The target is a type II toxin-antitoxin system RelE/ParE family toxin from a Hyphomicrobiales bacterium.

Target sequence: MKVVLHPGVRSDLESILEWLASERPAAIEPLLRHIDEAIARLSAWPGVAPPVEFGSDIRVVALTRHPYRIFYRVARDAIQILHIRHTSRAPWEGGR

Starting nanobody, numbered sequentially along the chain: EVQLVESGGGLVQAGGSLRLSCVASGIDISDHILAWYRQPPGNERDWVATIIGDRTYYADSVKGRFTVSRDNAKNTLYLQMNSLEPEDTATYYCWDMNDRIWGQGTLVTVSS

Modelled complex:
Amino acid sequence: MKVVLHPGVRSDLESILEWLASERPAAIEPLLRHIDEAIARLSAWPGVAPPVEFGSDIRVVALTRHPYRIFYRVARDAIQILHIRHTSRAPWEGGR
Amino acid sequence: EVQLVESGGGLVQAGGSLRLSCVASGIDISDHILAWYRQPPGNERDWVATIIGDRTYYADSVKGRFTVSRDNAKNTLYLQMNSLEPEDTATYYCWDMNDRIWGQGTLVTVSS
């Protein structure tokens, strides 16, 4: 399935990489590799993760070796990657 | 038809400079997340640099010596490599994260 990166992913990665470049530069390369591997799995198996909640079209998958989650949506012809967020971030808020 | 093509590699003495180019065709890369990787002989592919919007990030081994940039009008990603060391010898690849495409690579050899 085709992959589409939402503008939110660019903003999220800018924030993540800026923090890592300052605090943990050695983590940048493995994070980028594991994000890419995770996106490849989602492209091959779009339904691998459950919706964030019942009735939501947003799904979430955790990176098993990093404290980050990938939020995505399955559209007709594409997997839309919406956000990459830290797992210790406050619980998901706002509407549905 | 969708391709990334690297060029600018070659043989250079330690301390020298090279500028690599990665020209995209069949896609517009102006708002994409782009990177340079390198594969030293007999080793795995290593991350070199990433450009996201106007922000750039570098591996520690190249920071201060290498500069990644892009020219959206030419649909081209660049890597300026200064103060080259023998350890920089590798095949250099560009990567487009949005379209998940590698270039074919350009060889850089740095002699002592």
């Amino acid at each position: 399935m085709k992959v589409v990166l939402h503008p939110g992913v660019r903003s999220d990665l800018e924030s993540i990489l800026e923090w890592l470049a300052s605090e943990r530069p050695a983590a940048i390369e493995p994070l980028l590799r594991h994000i890419d591997e995770a996106i490849a799995r989602l492209s091959a198996w779009p339904g691998v993760a459950p919706p964030v909640e019942f009735g939501s079209d947003i799904r979430v998958v955790a990176l098993t070796r990093h404290p980050y989650r990938i939020f995505y949506r399955v559209a007709r012809d594409a997997i839309q990657i919406l956000h990459i967020r830290h797992t210790s971030r406050a619980p998901w808020e706002g509407g549905r | 038809e969708v391709q990334l093509v690297e060029s600018g590699g070659g043989l250079v003495q330690a301390g020298g400079s090279l500028r690599l180019s990665c020209v995209a065709s069949g896609i517009d890369i102006s708002d994409h997340i782009l990177a340079w990787y390198r594969q030293p002989p007999g080793n795995e592919r290593d991350w070199v640099a990433t450009i996201i919007g106007d922000r750039t990030y570098y591996a520690d081994s190249v920071k201060g010596r290498f500069t990644v940039s892009r020219d959206n009008a030419k649909n081209t990603l660049y890597l300026q490599m200064n103060s080259l060391e023998p350890e920089d010898t590798a095949t250099y690849y560009c990567w487009d994260m949005n379209d998940r495409i590698w270039g074919q690579g350009t060889l850089v050899t740095v002699s002592s």

All structures and binding changes here come from a computational model's assessment of each variant's interface, not from measurement.

Problem: Tyr57, in the binder's CDR2 loop, rests against Leu17 on a target helix. What does Tyr57Leu do to predicted affinity?

Solution: Predicted affinity decreases sharply, and the starting nanobody remains the working design. Leu57 meets target Leu17 and Ile28, while binder Met97 loses target Leu13. Hydrophobicity alone seems insufficient here, and a branched side chain may fit differently from a flat ring.

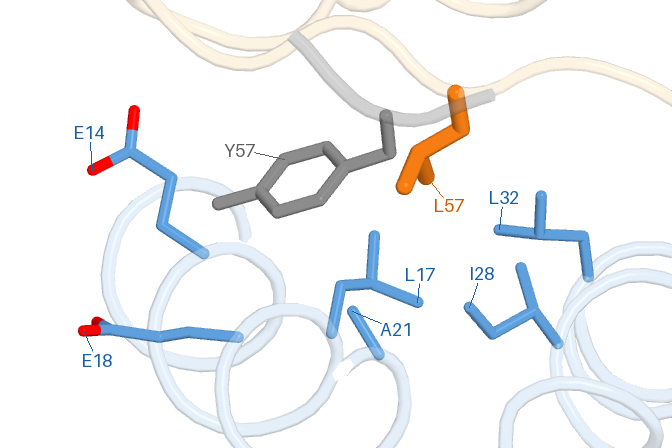
Tyr57Leu near target Leu17 and Ile28, with the old side chain gray, the new one orange and target residues blue. Throughout, dashed lines are the polar contacts of just the one model drawn; only those that persist from model to model count as bonds in the text.

Problem: Asn98, in the binder's CDR3, lies against Leu5 on a target strand. How does the nonpolar replacement Asn98Val fare?

Solution: It ranks lower and is set aside. Val98 keeps the Leu5 contact, but binder Ile33, Met97 and Arg100 lose target Arg10, Leu13 and Ile39, respectively. Replacing asparagine may alter the loop's shape enough to loosen packing elsewhere.

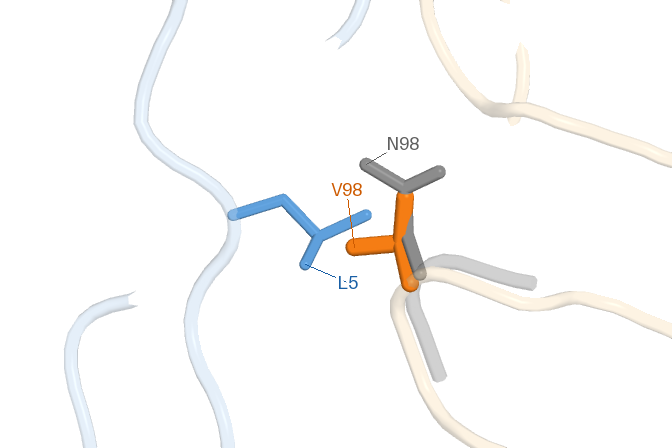
Asn98Val beside target Leu5.

Problem: Tyr57Thr exchanges the binder's ring at target Leu17 for a short side chain that also bears a hydroxyl. What happens?

Solution: Computed binding goes far down, and Tyr57 stays. The model cannot place this variant reliably, so its contacts are unknown. Threonine probably gives up the ring's packing without supplying anything in return.

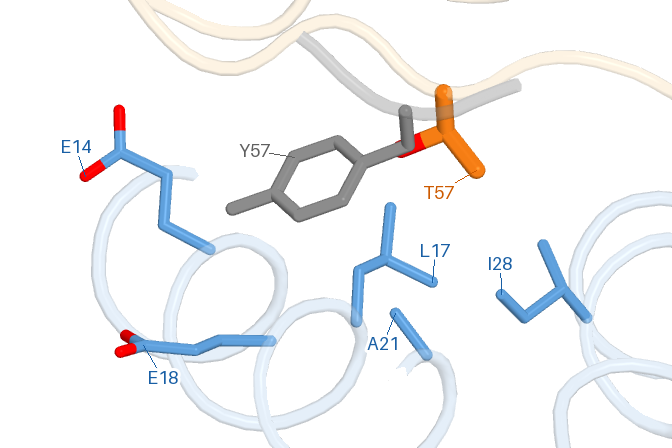
Tyr57Thr with target Leu17, Glu18 and Ala21.

Problem: Asp31, in the binder's CDR1, only grazes target Arg10. What follows when Asp31Ser removes its negative charge?

Solution: Predicted affinity is essentially unchanged, and the mutation is not kept. Ser31 is just as marginal a neighbor of Arg10, suggesting that the aspartate's charge contributes little.

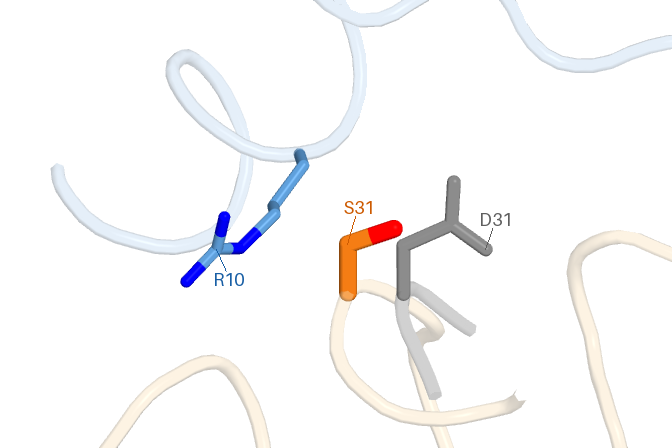
Asp31Ser next to target Arg10.

Problem: Binder Asn98 touches target Leu5 with a compact polar side chain. How does Asn98Tyr, which introduces an aromatic ring, compare?

Solution: This variant ranks much lower and is dropped. Tyr98 still meets Leu5, but binder Arg100 loses target Val3. The ring finds no new partner and may disturb the way CDR3 sits against the strand.

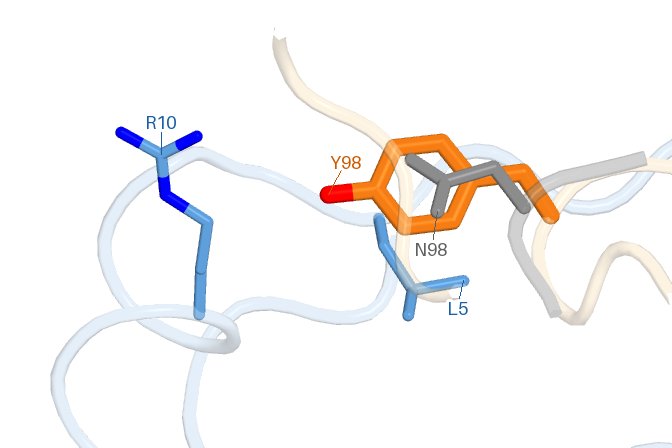
Asn98Tyr with target Leu5 and Arg10.

Problem: Arg100, in the binder's CDR3, lies against target Val3 and Ile39 and forms a salt bridge with target Asp36. What is the effect of Arg100Thr?

Solution: Computed binding holds about level, so the working design keeps arginine. Thr100 touches target Val3 and Ser43. Meanwhile, binder Tyr37 and Trp95 gain hydrogen bonds to target Asp36, and binder Met97 reaches target Ile35. These gains plausibly offset the lost salt bridge, since the carboxylate still has polar partners.

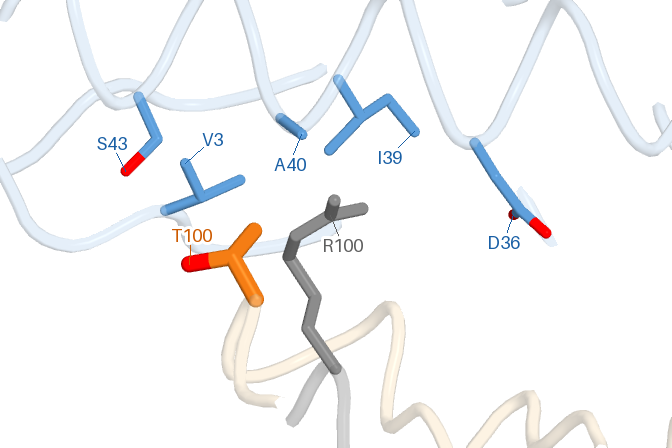
Arg100Thr among target Val3, Asp36, Ile39 and Ser43.

Problem: Asn98Phe replaces the binder's amide beside target Leu5 with a ring that has no hydroxyl. Where does it rank?

Solution: It ranks below the working design, and Asn98 stays. Phe98 maintains the Leu5 contact, while binder Met97 loses target Leu13. As with valine and tyrosine, the cost appears to fall on other residues' packing.

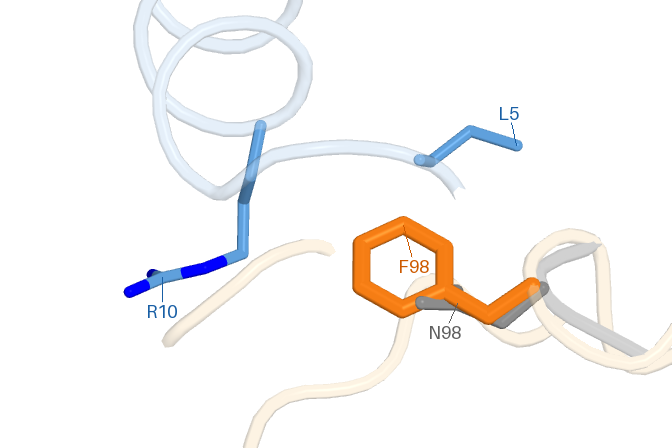
Asn98Phe near target Leu5 and Arg10.

Problem: Arg100Glu reverses the charge of the binder residue that pairs with target Asp36 and touches target Val3 and Ile39. How does the prediction respond?

Solution: Predicted affinity decreases steeply, and the mutation is discarded. No dependable bound arrangement emerges. Repulsion between glutamate and Asp36 is a likely cause, which would explain why neutral threonine is tolerated here and an acid is not.

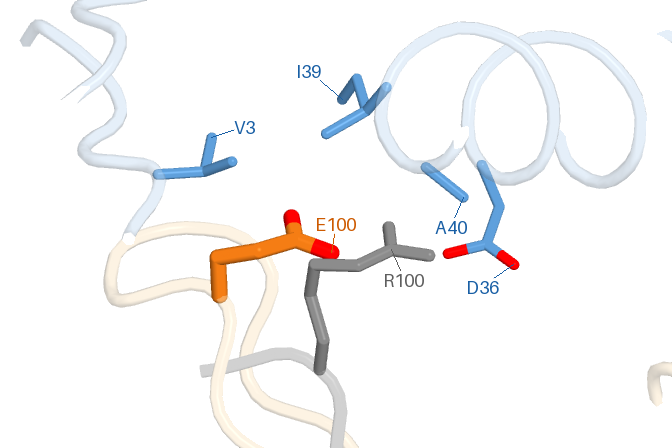
Arg100Glu with target Val3, Asp36 and Ile39.

Problem: Tyr57Asp puts a small acid where the binder's ring meets target Leu17. What does computed binding do?

Solution: It stays about the same, and the working design retains tyrosine. Asp57 still touches Leu17. Binder Arg55 gives up its salt bridge to target Glu18, settles against target Glu14 and Leu17, and hydrogen bonds to the Leu17 backbone. This rearrangement may compensate for the missing ring, even though binder Met97 loses target Leu13.

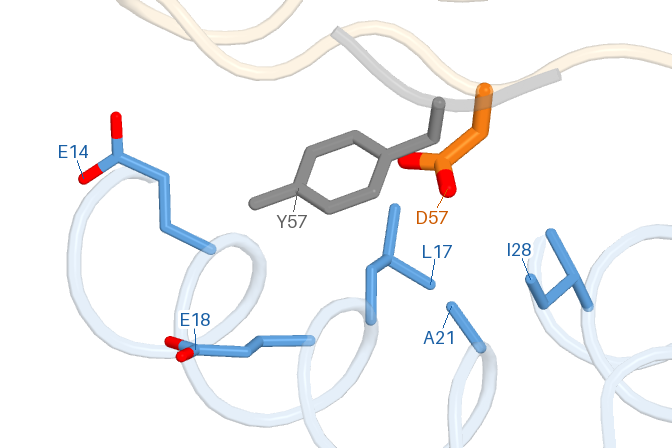
Tyr57Asp near target Glu14, Leu17 and Glu18.

Problem: Ile52, in the binder's CDR2, nestles among Arg10, Leu13 and Glu14 on a target helix. What comes of enlarging it with Ile52Trp?

Solution: The variant ranks far lower and is left behind. Its placement on the target is uncertain. The broad indole ring is probably too large for a space that isoleucine already fills.

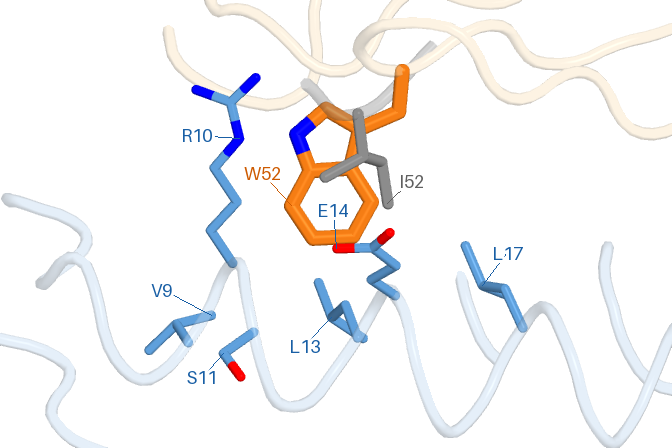
Ile52Trp among target Arg10, Leu13 and Glu14.

Problem: Ile52Arg brings a flexible, positive side chain to the same binder site, amid target Arg10, Leu13 and Glu14. How does it fare?

Solution: Computed binding goes down heavily, so Ile52 remains. The model settles on no trustworthy complex. Although arginine could in principle pair with Glu14, it would also put extra length and charge beside Leu13 and Arg10. Both replacements suggest a preference for compact hydrophobic packing.

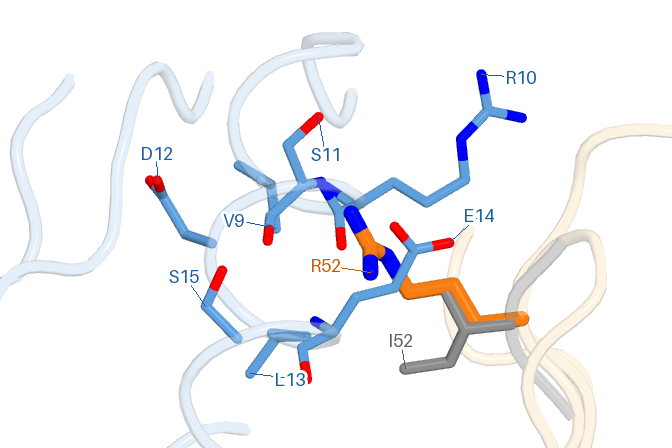
Ile52Arg laid onto the working design's pose, near target Arg10, Leu13 and Glu14.

Problem: Trp95, in the binder's CDR3, makes only glancing contact with target Asp36. What happens when Trp95Lys places a positive charge there?

Solution: There is a large decrease in predicted affinity, and tryptophan is retained. The variant has no reliable docking geometry, and the faint original contact does not explain the loss. Trp95 may support the binder's own structure at the base of CDR3.

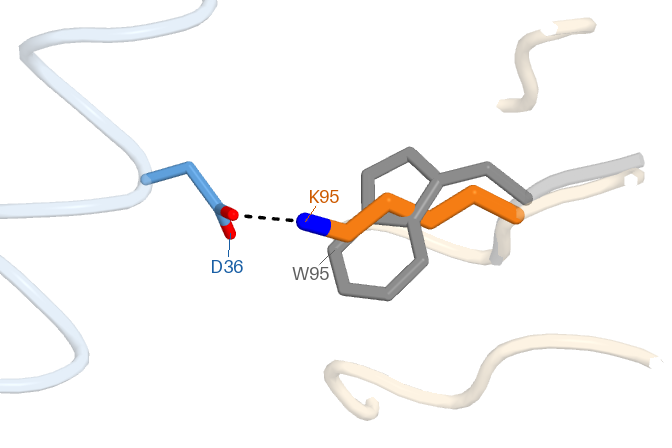
Trp95Lys beside target Asp36.

Problem: Ile33, in the binder's CDR1, leans on target Arg10. What does the aromatic substitution Ile33Tyr do?

Solution: It ranks far below the working design and is not adopted. The predicted complex is too uncertain for its contacts to be read. Tyrosine can stack against arginine, but this position may lack room for the ring.

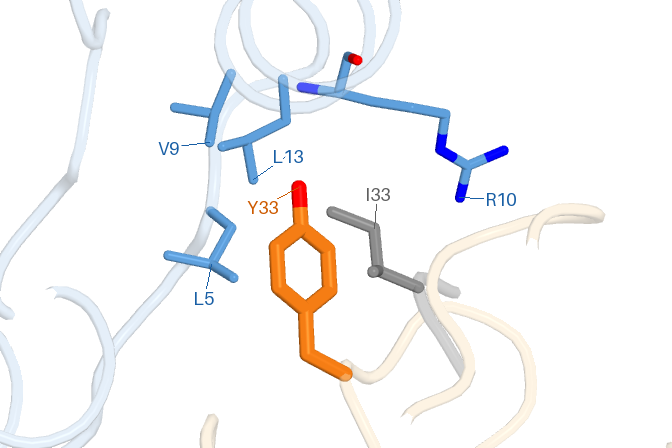
Ile33Tyr with target Leu5, Arg10 and Leu13.

Problem: Arg55, in the binder's CDR2, forms a salt bridge with target Glu18. How does Arg55Lys, which preserves the charge, compare?

Solution: Predicted affinity increases, and Arg55Lys joins the working design. Lys55 only brushes Glu18, so its contacts do not account for the gain. Its smaller charged tip might let CDR2 sit more comfortably against the helix.

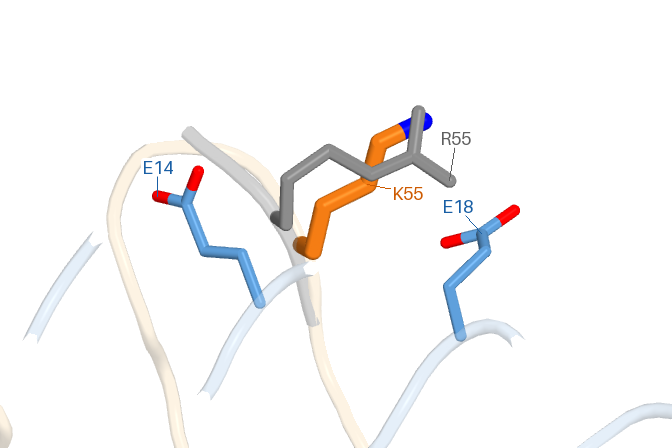
Arg55Lys near target Glu14 and Glu18.

Problem: In the working design, now carrying Lys55, CDR3 residue Met97 touches target Leu5 and Leu13. What is the result of Met97Phe?

Solution: Computed binding goes down, and methionine stays. Phe97 keeps those partners and also reaches target Ile35 and Ile39, so lost contacts are not the explanation. A rigid ring may fit this hydrophobic patch less well than a flexible chain, despite touching more of it.

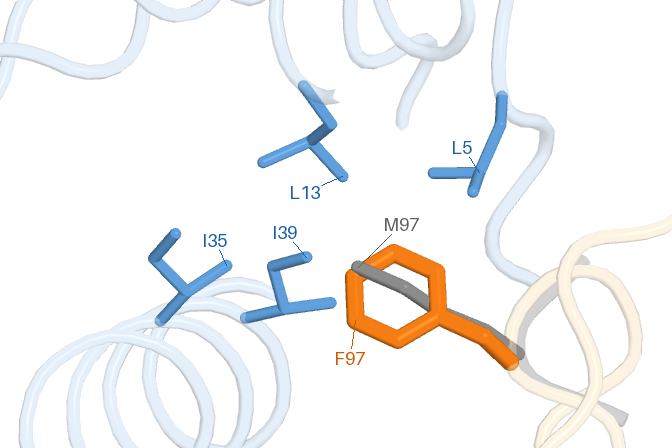
Met97Phe among target Leu5, Leu13, Ile35 and Ile39.

Problem: With Lys55 in the binder, its Tyr57 rests on target Leu17 and Ala21. What does Tyr57Asp do in this setting?

Solution: The variant ranks much lower and is rejected. The model finds no convincing way to seat it. The same mutation is neutral alongside binder Arg55, which rearranges against the helix, and lysine may be unable to compensate in that way. A mutation's effect can depend on its neighbors.

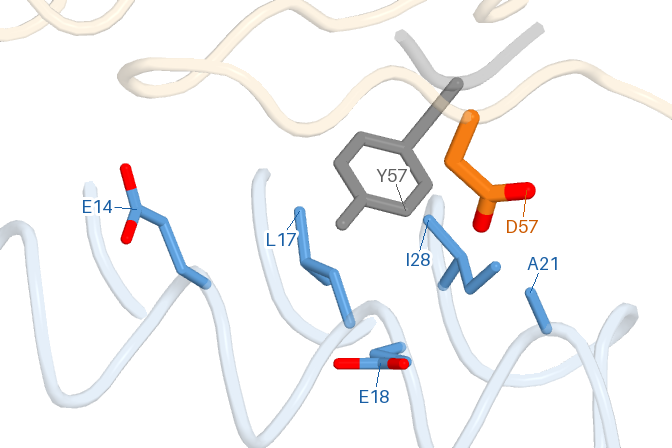
Tyr57Asp with target Leu17, Glu18 and Ala21.

Problem: Tyr57Phe removes just the hydroxyl from the binder's ring at target Leu17 and Ala21. How does computed binding respond?

Solution: It goes up, and Tyr57Phe is carried forward with Arg55Lys. Phe57 lies against target Leu17 and Glu18, while binder Lys55 gains contact with target Glu14. The ring probably preserves flat hydrophobic packing and settles more favorably without a hydroxyl to accommodate.

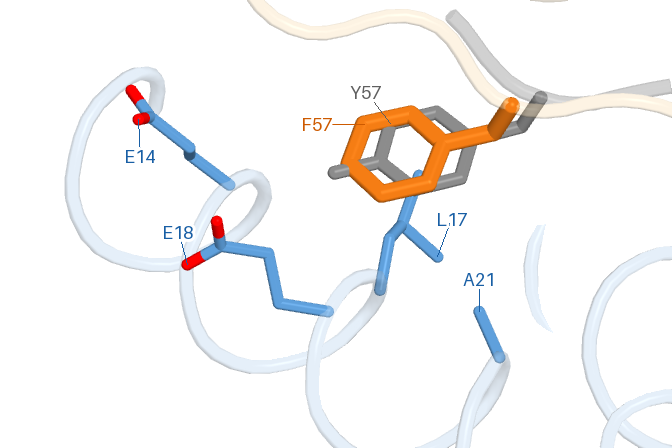
Tyr57Phe near target Glu14, Leu17, Glu18 and Ala21.

The best design overall combines Arg55Lys and Tyr57Phe, and its predicted affinity is far higher than that of the starting nanobody.

Final sequence: EVQLVESGGGLVQAGGSLRLSCVASGIDISDHILAWYRQPPGNERDWVATIIGDKTFYADSVKGRFTVSRDNAKNTLYLQMNSLEPEDTATYYCWDMNDRIWGQGTLVTVSS

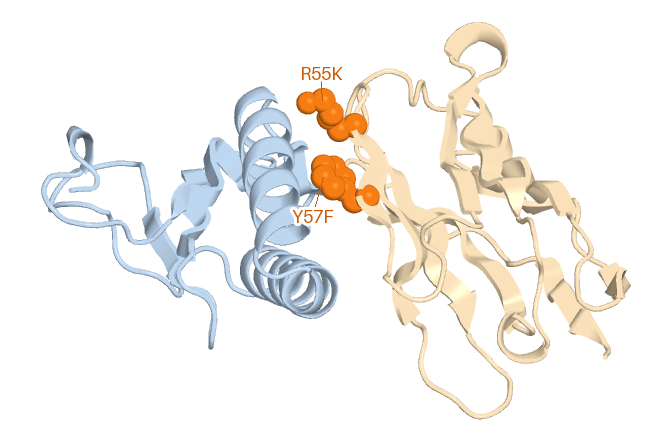
The whole final complex, with the target pale blue, the binder pale orange and the binder's Lys55 and Phe57 side chains as orange spheres.

The final interface is modelled with confidence. Along the target helix from Arg10 to Glu18, the predictions favor compact hydrophobic side chains at binder positions 33 and 52, lysine at 55 and phenylalanine at 57. In this complex, Lys55 does form a salt bridge with target Glu18. Binder Asp31 makes a backbone hydrogen bond with target Arg10, though its charge appears dispensable in the starting design.

In CDR3, the predictions favor flexible Met97 against target Leu5 and Leu13, along with keeping binder Trp95 and Asn98, perhaps for loop shape. Binder Arg100 covers target Val3 and Ile39 and pairs with Asp36, although threonine ranks similarly in the starting design. In the binder's framework, Trp47 spreads over target Ile28, Glu29 and Leu32, and binder Asp46 sits near the like charge of Glu29, but no variant tests either position.

The predictions argue against large side chains at binder positions 33 and 52, lysine at 95, phenylalanine at 97, valine or aromatic rings at 98, and an acid at 100 facing target Asp36. At binder position 57, they favor keeping an aromatic ring, whose loss is tolerated only when aspartate is accompanied by Arg55.